The target is a DUF2203 domain-containing protein from Verrucomicrobiota.

Target sequence: MSVPFQYSRHYTLEEAREMIPRIEQWLGEIHALNLQQEECRRWQHAMFEEGHDLGGNQIEAEVRNLSRLLHLLQEFKDREILITDLSRGLVDFPSMMGGEEVFLCWEIGQTDIIHWHALDSDSADRKPV

Starting binder sequence: MSFEEELRALRDELIAAARELKKNEDSVSPEEIRRFYLKLLRFLRAFVDENLSENDGDDDDDDEKIFAPIADAIEFARKLKRNYDERQRRAAQ

The two are predicted to dock like this:
């Protein structure tokens, strides 16, 4: 009896490579939205504590911002593409090597996927594909 | 309080607020709409923070139960705003 796989989606190297342009776009948008969100949070936290009116355009903009962030994060989650370090732009794709589950790992700025690591390790232990 | 317990409490508070506002949806005041948006923002912020900073890569049925009301709450907040704007437009005629 085989051990059940941890992930339901397994990417071939080619399938993961095909996702890179979209992942780069999504991570870039997440980073931009995060910067906007940090500023909004600081402003609205101060205004909320003082009881000021928060029902204007800035409130709706933050709801829209957070909604977009959640949508982008859900796109990764639905595809089982893991964001393992957002600040570095590291993502992992569940894959198979020799019948064993592994992660194909990619870092923003790389044009290709050239490393992998075991499920129970991290990018520091990555090996060339 | 654990991060999951906090999220669940915020979700429950948001759902309860939505149910109360639905009882008199056509007469909801702008202050009630603002307070609902604030509850929505608190939930969204907490949920985003959990998804961005945490290393929770596990599929979890509880996560799906937490996710499901978000789209409904956003649409309801927008509906309240549209209904209020429409009432103000009619009153100005």
């Amino acid at each position: 009896m085989s051990v059940p796989f941890q992930y339901s989606r397994h990417y071939t190297l080619e399938e993961a490579r095909e996702m890179i342009p979209r992942i780069e776009q999504w991570l870039g948008e997440i980073h931009a939205l995060n910067l906007q969100q940090e500023e909004c949070r600081r402003w609205q936290h101060a205004m909320f504590e003082e009881g000021h009116d928060l029902g204007g355009n800035q409130i709706e903009a933050e709801v829209r911002n957070l909604s977009r962030l959640l949508h982008l994060l859900q796109e990764f989650k639905d595809r089982e593409i893991l964001i393992t370090d957002l600040s570095r732009g590291l993502v992992d794709f569940p894959s198979m090597m020799g019948g064993e589950e592994v992660f194909l790992c990619w870092e923003i700025g790389q044009t290709d996927i050239i490393h992998w690591h075991a499920l129970d390790s991290d990018s520091a232990d990555r090996k060339p594909v | 309080m654990s991060f999951e317990e906090e999220l669940r409490a915020l979700r429950d508070e948001l759902i309860a607020a939505a149910r109360e506002l639905k009882k008199n949806e056509d007469s909801v005041s702008p202050e009630e709409i603002r307070r609902f948006y604030l509850k929505l923002l608190r939930f969204l912020r907490a949920f985003v923070d959990e998804n961005l900073s945490e290393n929770d890569g596990d599929d979890d049925d509880d996560d799906e139960k937490i996710f499901a009301p978000i789209a409904d709450a956003i649409e309801f907040a927008r509906k309240l705003k549209r209904n209020y704007d429409e009432r103000q437009r009619r009153a100005a005629q």

All structures and outcomes here are computed rather than measured, with each swap's effect inferred from a prediction of the complex.

The first candidate is Y37N+D49P. The binder's Tyr37 rests on the target's Ile59, Glu60 and Val63, and its Asp49 forms a salt bridge with target Arg41. The modeled pair appears to impair binding severely, so the starting design remains the parent. The binder can no longer be placed reliably. Asparagine offers much less packing surface, and proline removes a charge while straining the second helix, so either could be responsible.

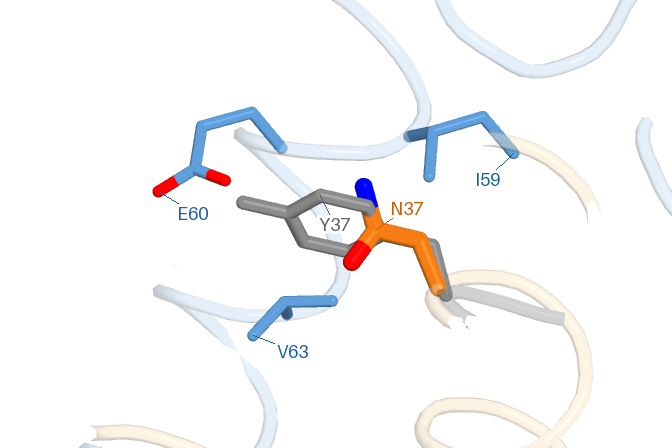
Y37N laid onto the earlier pose near target Ile59, Glu60 and Val63, with the old side chain gray, the new one orange and target residues blue. Throughout, dashed lines are the polar contacts of just the one model drawn; the text follows the consensus of the predictions, so the two can differ.

Next comes L44H+R78K. Binder Leu44 sits against target Val63 and Leu66, while Arg78, on the binder's third helix, only grazes target Glu60 and Arg64. The pair is predicted to weaken binding greatly and is dropped. No convincing complex emerges. I suspect the histidine, a rigid polar ring put into a greasy contact, more than the conservative swap at the edge.

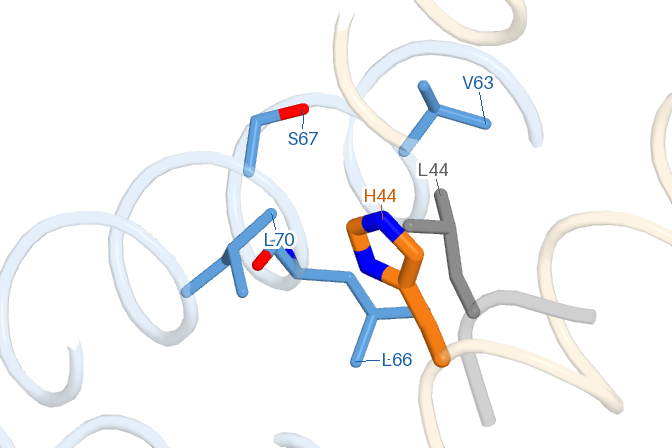
L44H with target Val63, Leu66, Ser67 and Leu70.

L41D+D63Y changes binder Leu41, which lies on target Ile59, Glu62 and Val63, and binder Asp63, which pairs with target Lys77. The prediction flags a possible affinity loss, and the parent stays. The binding mode becomes uncertain. Aspartate would bring a negative charge up against hydrophobic residues and Glu62, while tyrosine gives up the salt bridge, and the two costs cannot be separated.

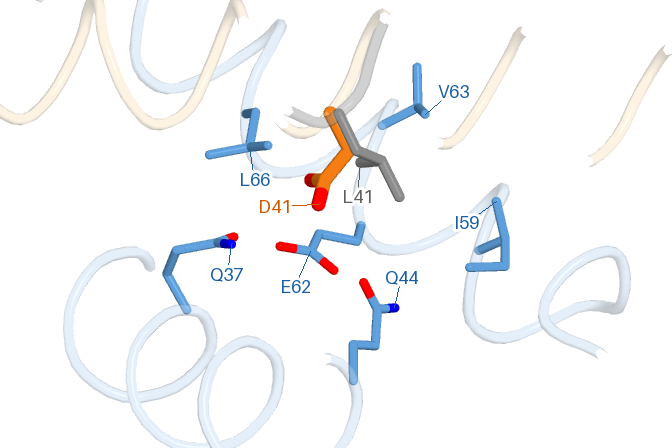
L41D laid onto the earlier pose, with target Gln37, Gln44, Ile59, Glu62, Val63 and Leu66.

L44E+R45K alters binder Leu44, on target Val63 and Leu66, along with binder Arg45, which hydrogen-bonds to target Gln44 and forms a salt bridge with target Glu62. In the model, binding appears badly impaired, and neither swap is kept. Again there is no trustworthy pose. Burying a carboxylate is probably expensive, though lysine may also fail to reproduce arginine's contacts.

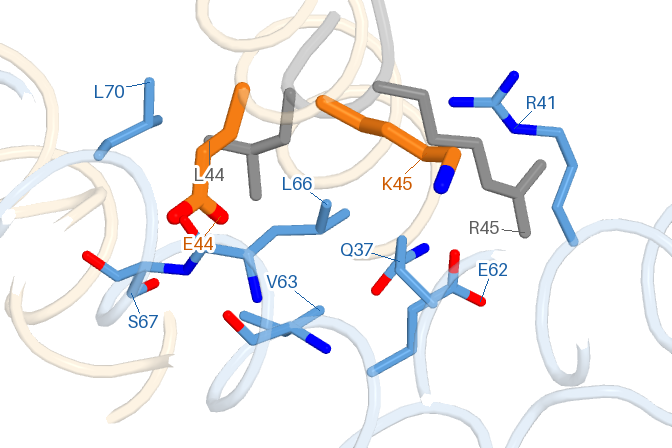
L44E+R45K laid onto the earlier pose, with target Gln37, Arg41, Glu62, Val63, Leu66, Ser67 and Leu70.

L44K changes only the binder leucine that meets target Val63 and Leu66. Predicted binding weakens sharply, and the parent is unchanged. The binder finds no dependable placement, and this time one swap accounts for it. Taken with the glutamate result, this suggests that a charge of either sign is hard to accommodate here.

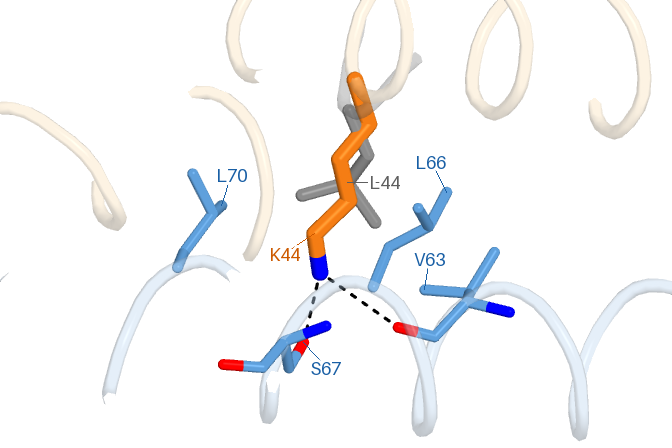
L44K with target Val63, Leu66, Ser67 and Leu70.

In D59S+R78A, binder Asp59 starts with no lasting target contact, and binder Arg78 just brushes target Glu60 and Arg64. The pair comes out as probably neutral for predicted affinity and is not adopted. Neither new residue engages the target consistently. The long arginine seems to have been contributing little.

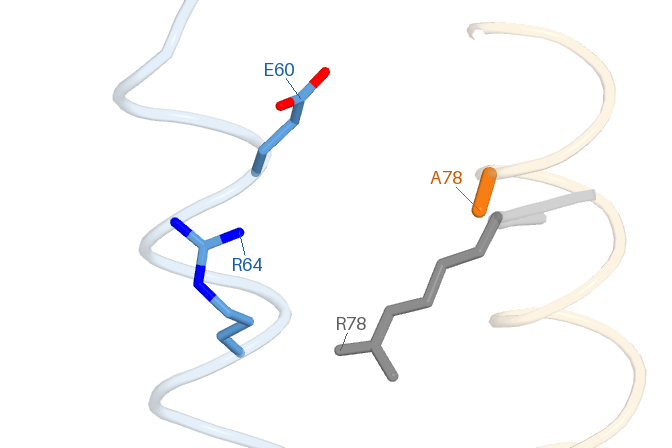
R78A with target Glu60 and Arg64.

L52S+D63T replaces binder Leu52, which leans on target Leu73, and binder Asp63, the partner of target Lys77. Modeled binding appears impaired, so the parent stands. Ser52 falls out of steady contact, and Thr63 lies against target Gln74 instead of pairing with the lysine. That contact presumably does not repay the loss of both a hydrophobic contact and a salt bridge.

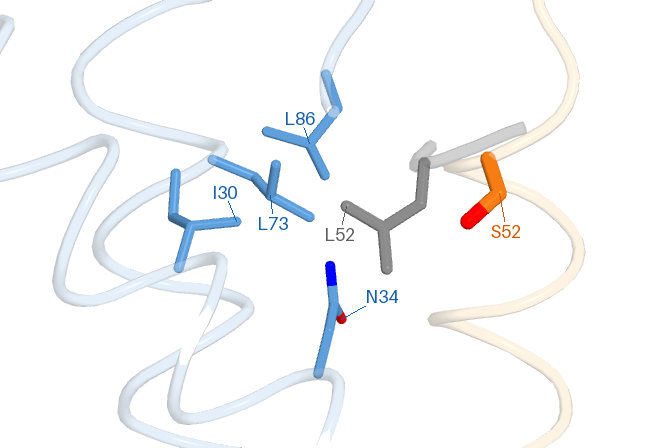
L52S with target Ile30, Asn34, Leu73 and Leu86.

L38Y+F67T involves binder Leu38, which touches target Phe48, and binder Phe67, which has no regular partner on the target. The pair has essentially no effect on predicted binding and is set aside. Tyr38 keeps Phe48 and reaches target Gln44, binder Arg45 picks up target Leu66, and Thr67 stays out of contact. There seems to be room for a ring at 38, with no evident reward.

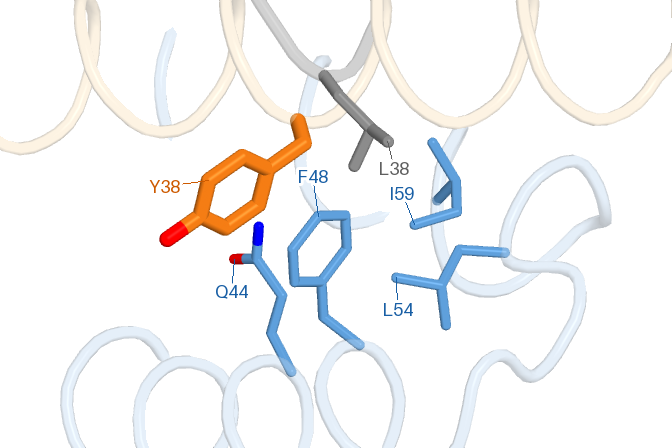
L38Y with target Gln44, Phe48, Leu54 and Ile59.

With V48P+D58E, the swaps fall on binder Val48, nestled among target Leu66, Leu69 and Leu70, and binder Asp58, a loop residue that skims target Gln6. A loss of affinity is predicted, and the pair is discarded. The model cannot settle on a complex. Proline is the likelier cause, since it lacks the backbone NH a helix needs and would distort this one where it meets the leucines.

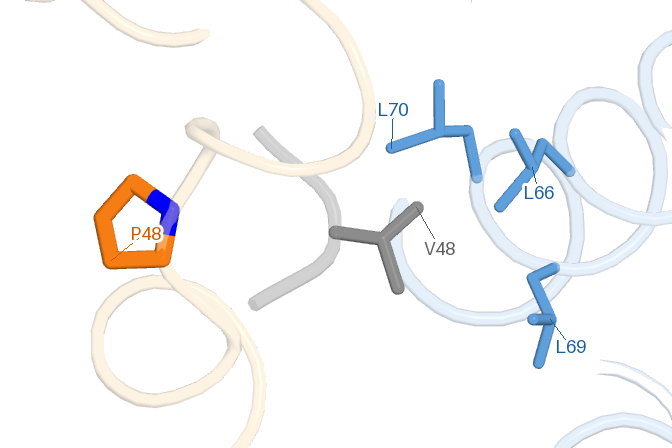
V48P laid onto the earlier pose, with target Leu66, Leu69 and Leu70.

G57D+R78K changes two marginal residues, binder Gly57 in the loop near target Tyr7 and binder Arg78 near target Glu60 and Arg64. Modeled binding appears about the same, and the parent is retained. Neither replacement holds a contact, although binder Lys81 now lies against target Glu60. Since lysine is tolerated at 78 here, histidine at 44 looks more clearly like the problem in L44H+R78K.

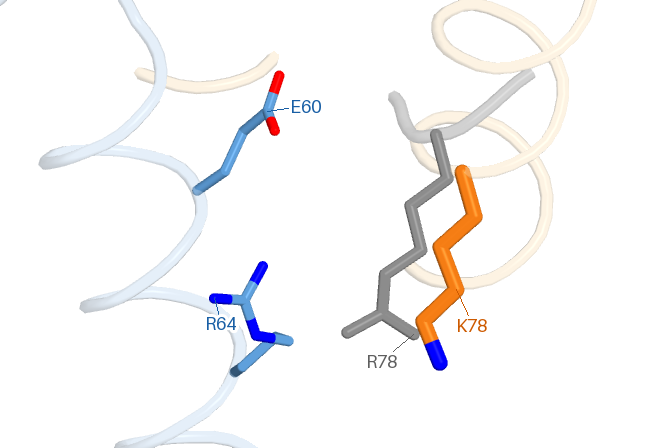
R78K with target Glu60 and Arg64.

R34T+R78L takes binder Arg34, which lies over Asp53 and Leu54 in a target loop, together with the loosely engaged binder Arg78. The pair improves predicted binding and becomes the parent. Thr34 hydrogen-bonds to the backbone of target Asp53 and Gly55, binder Pro30 and Glu31 settle onto target Leu54, and Leu78 rests on target Glu60. Binder Arg45 loses its salt bridge to target Glu62. A short hydroxyl side chain plausibly lets the helix approach the loop more closely, though the credit belongs to both swaps together.

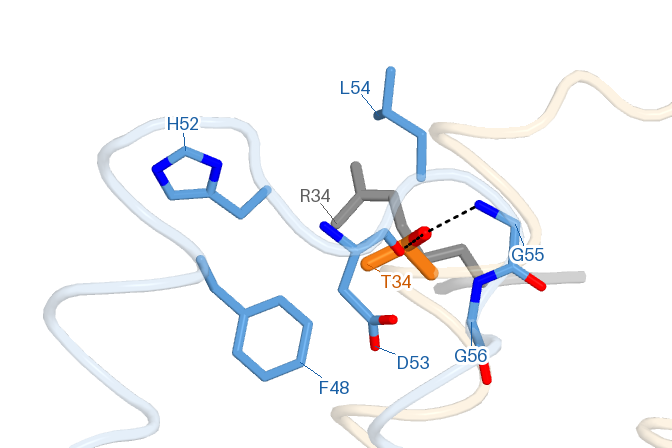
R34T with target Phe48, His52, Asp53, Leu54, Gly55 and Gly56.

P30Q+L40V is made on this new parent. Binder Pro30 sits on target Leu54 and shares a backbone hydrogen bond with target Gly55, and binder Leu40 touches target Val63. The prediction points to lower affinity, so the pair is left behind. Val40 still reaches Val63, but Gln30 only grazes target Asp53 and Gly56. Binder Glu31 loses Leu54, although Leu38 gains it, and Thr34 loses its bonds to Asp53 and Gly55. Proline may be what seats this end of the helix against the loop.

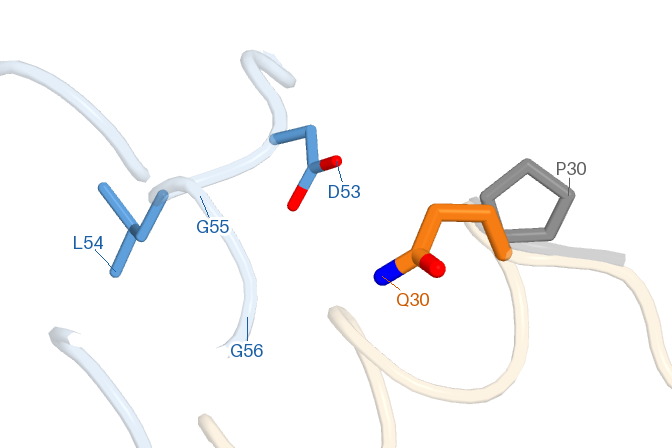
P30Q with target Asp53, Leu54, Gly55 and Gly56.

Y37L is a single swap of the binder tyrosine spanning target Ile59, Glu60 and Val63. It appears to enhance modeled binding and is carried forward. Leu37 fits against target Gly56 and Ile59, and binder Lys81 gains a hydrogen bond to the backbone of target Gly55. This comes despite binder Asp85 nearing the like-charged target Glu60 and binder Leu52 leaving target Leu86. My reading is that leucine stays hydrophobic, unlike the earlier asparagine, while shedding bulk that held the loop away.

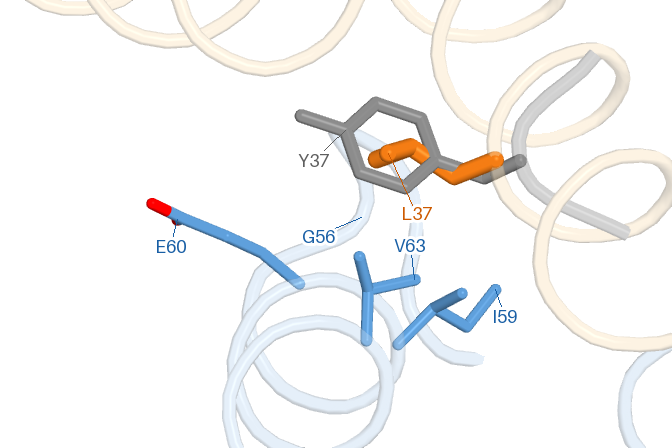
Y37L with target Gly56, Ile59, Glu60 and Val63.

L44Q+N51M changes binder Leu44, still on target Val63 and Leu66, and binder Asn51, which hydrogen-bonds to target Lys77. Predicted binding improves, and this becomes the parent. The binder's Gln44 keeps both contacts, adds target Leu70, and hydrogen-bonds to target Ser67 and the backbone of Val63. Met51 lies along target Leu73 and Gln74, and binder Asp59 meets Lys77, while Leu78 loses its contacts. Glutamine is uncharged and flexible, so it can probably pack and satisfy its polar atoms where histidine, glutamate and lysine could not. The methionine may equally be supplying the gain.

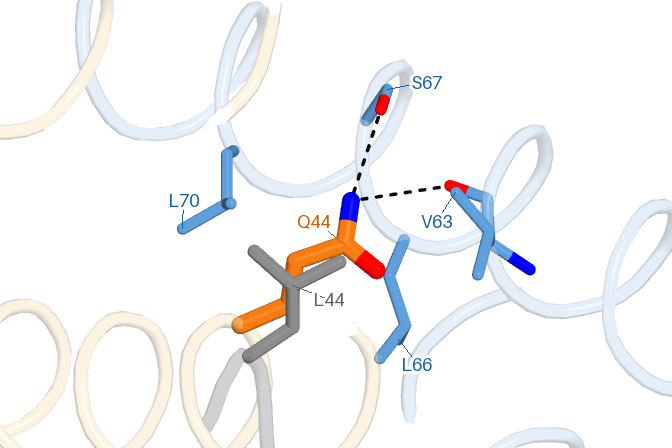
L44Q with target Val63, Leu66, Ser67 and Leu70.

In L38S+F67H, binder Leu38 begins on target Phe48 and Ile59, and binder Phe67 now lies on target Leu70 and Gln74. Predicted affinity is about unchanged, so the parent holds. His67 keeps both contacts and adds a hydrogen bond to Gln74, whereas Ser38 hardly reaches Ile59. Binder Asp63 gains target Gln74 and Lys77, but several contacts with the target loop lapse. The gains and losses may simply cancel.

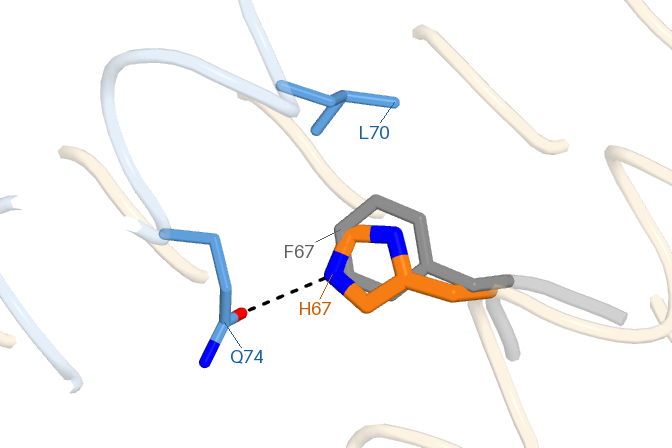
F67H with target Leu70 and Gln74.

V48K+E75D swaps binder Val48, against target Leu69 and Leu70, and binder Glu75, which makes no consistent target contact. Binding appears drastically impaired in the model, and the pair is rejected. No reliable complex is found. The lysine is the natural suspect, since it pushes a long, charged side chain into a leucine patch that valine fits compactly.

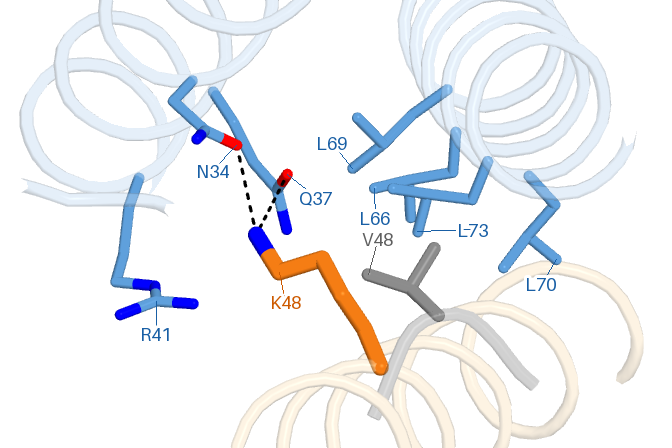
V48K with target Asn34, Gln37, Arg41, Leu66, Leu69, Leu70 and Leu73.

L37I exchanges the binder leucine on target Gly56 and Ile59 for its isomer. Predicted binding weakens greatly, so leucine stays. Ile37 keeps only Ile59. Binder Pro30 and Thr34 lose their hydrogen bonds to target Gly55 and Asp53 respectively, and binder Leu41 leaves target Phe48, although some contacts form elsewhere. Branching next to the backbone probably spoils the close approach to the loop, so shape seems to matter here as much as hydrophobicity.

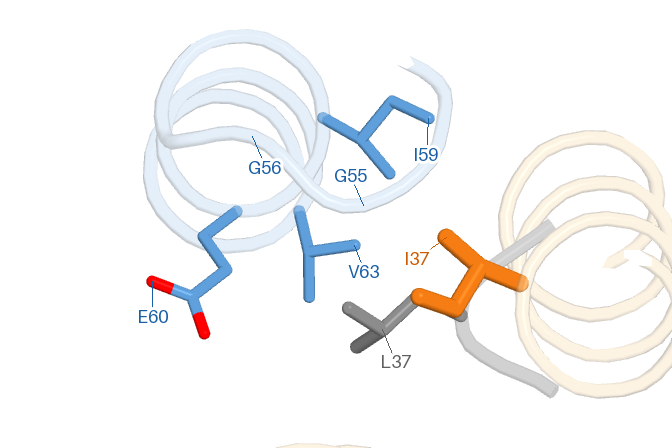
L37I with target Gly55, Gly56, Ile59, Glu60 and Val63.

D63E+K81L changes binder Asp63, which has no stable contact in this parent, and binder Lys81, which hydrogen-bonds to target Asn57 and the Gly55 backbone and pairs with target Glu60. The prediction flags a large affinity loss, and the parent is kept. Glu63 makes a salt bridge to target Lys77, but Leu81 merely rests on Glu60, and binder Pro30, Glu31 and Thr34 each lose a loop contact. The lysine's amino group probably anchors that region, a job leucine cannot do.

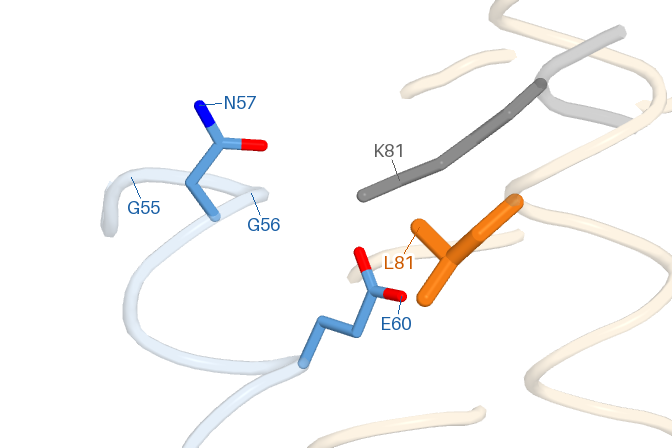
K81L with target Gly55, Gly56, Asn57 and Glu60.

P30Y+E31W replaces two binder residues lying on target Leu54, with Pro30 also bonded through its backbone to target Gly55. Modeled binding appears impaired, and the pair is not taken up. Tyr30 finds a hydrogen bond to the backbone of target Gly56, and Trp31 only brushes target Asp53. Binder Thr34 loses all its bonds to the loop, and a new salt bridge from binder Asp60 to target Lys77 does not rescue the design. Two large rings probably crowd the loop away.

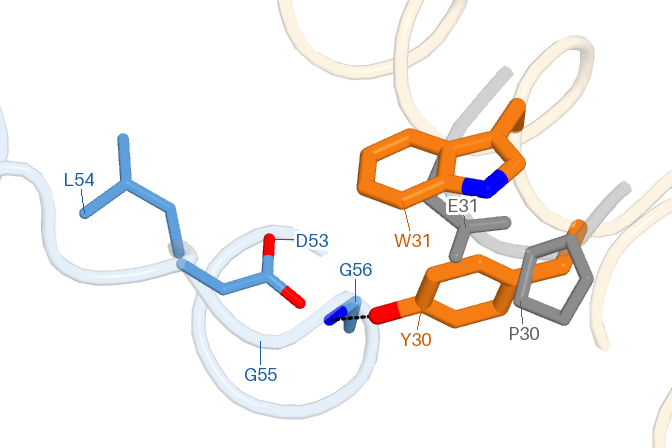
P30Y+E31W with target Asp53, Leu54, Gly55 and Gly56.

The best design overall is therefore the parent carrying R34T+Y37L+L44Q+N51M+R78L. Its predicted binding is far better than that of the start, and its interface is modeled with confidence.

Final binder sequence: MSFEEELRALRDELIAAARELKKNEDSVSPEEITRFLLKLLRFQRAFVDEMLSENDGDDDDDDEKIFAPIADAIEFALKLKRNYDERQRRAAQ

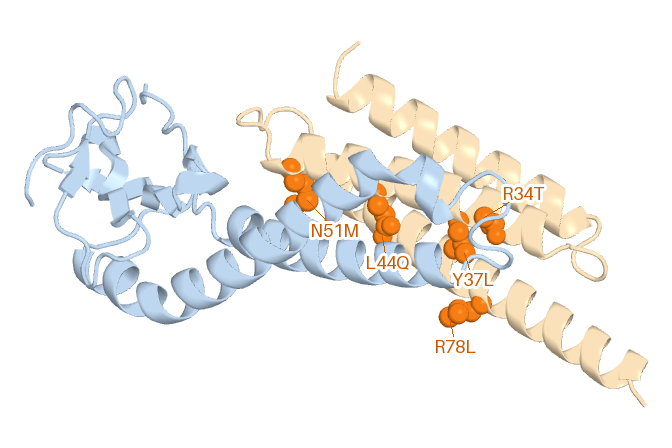
The final complex, with the target pale blue, the binder pale orange and the side chains that differ from the start shown as orange spheres.

The predictions favor a binder that lays its second helix along the target's hydrophobic strip from Ile59 through Val63, Leu66, Leu69 and Leu70 to Leu73. Binder Leu40, Leu41, Phe47, Val48, Met51 and Leu52 cover that strip, with Asp49 pairing with target Arg41 beside it. Position 44 does well with leucine or, in company with Met51, a glutamine that reaches target Ser67. Candidates with histidine at 44, a charge at 41, 44 or 48, or proline at 48 or 49 all fare poorly, though only L44K was tested alone.

At the target loop from Asp53 to Asn57, the predictions favor a close fit and hydrogen bonds to the backbone. That means binder Pro30 and Glu31 on target Leu54, a small hydroxyl side chain at 34, leucine rather than tyrosine or isoleucine at 37, and Lys81 reaching from the third helix to the loop and target Glu60. Bulky rings at 30 and 31 and the loss of that lysine look best avoided. Binder positions 38, 67 and 78 appear more forgiving, and an extra salt bridge to target Lys77 does not seem to make up for loosening the hold on the loop.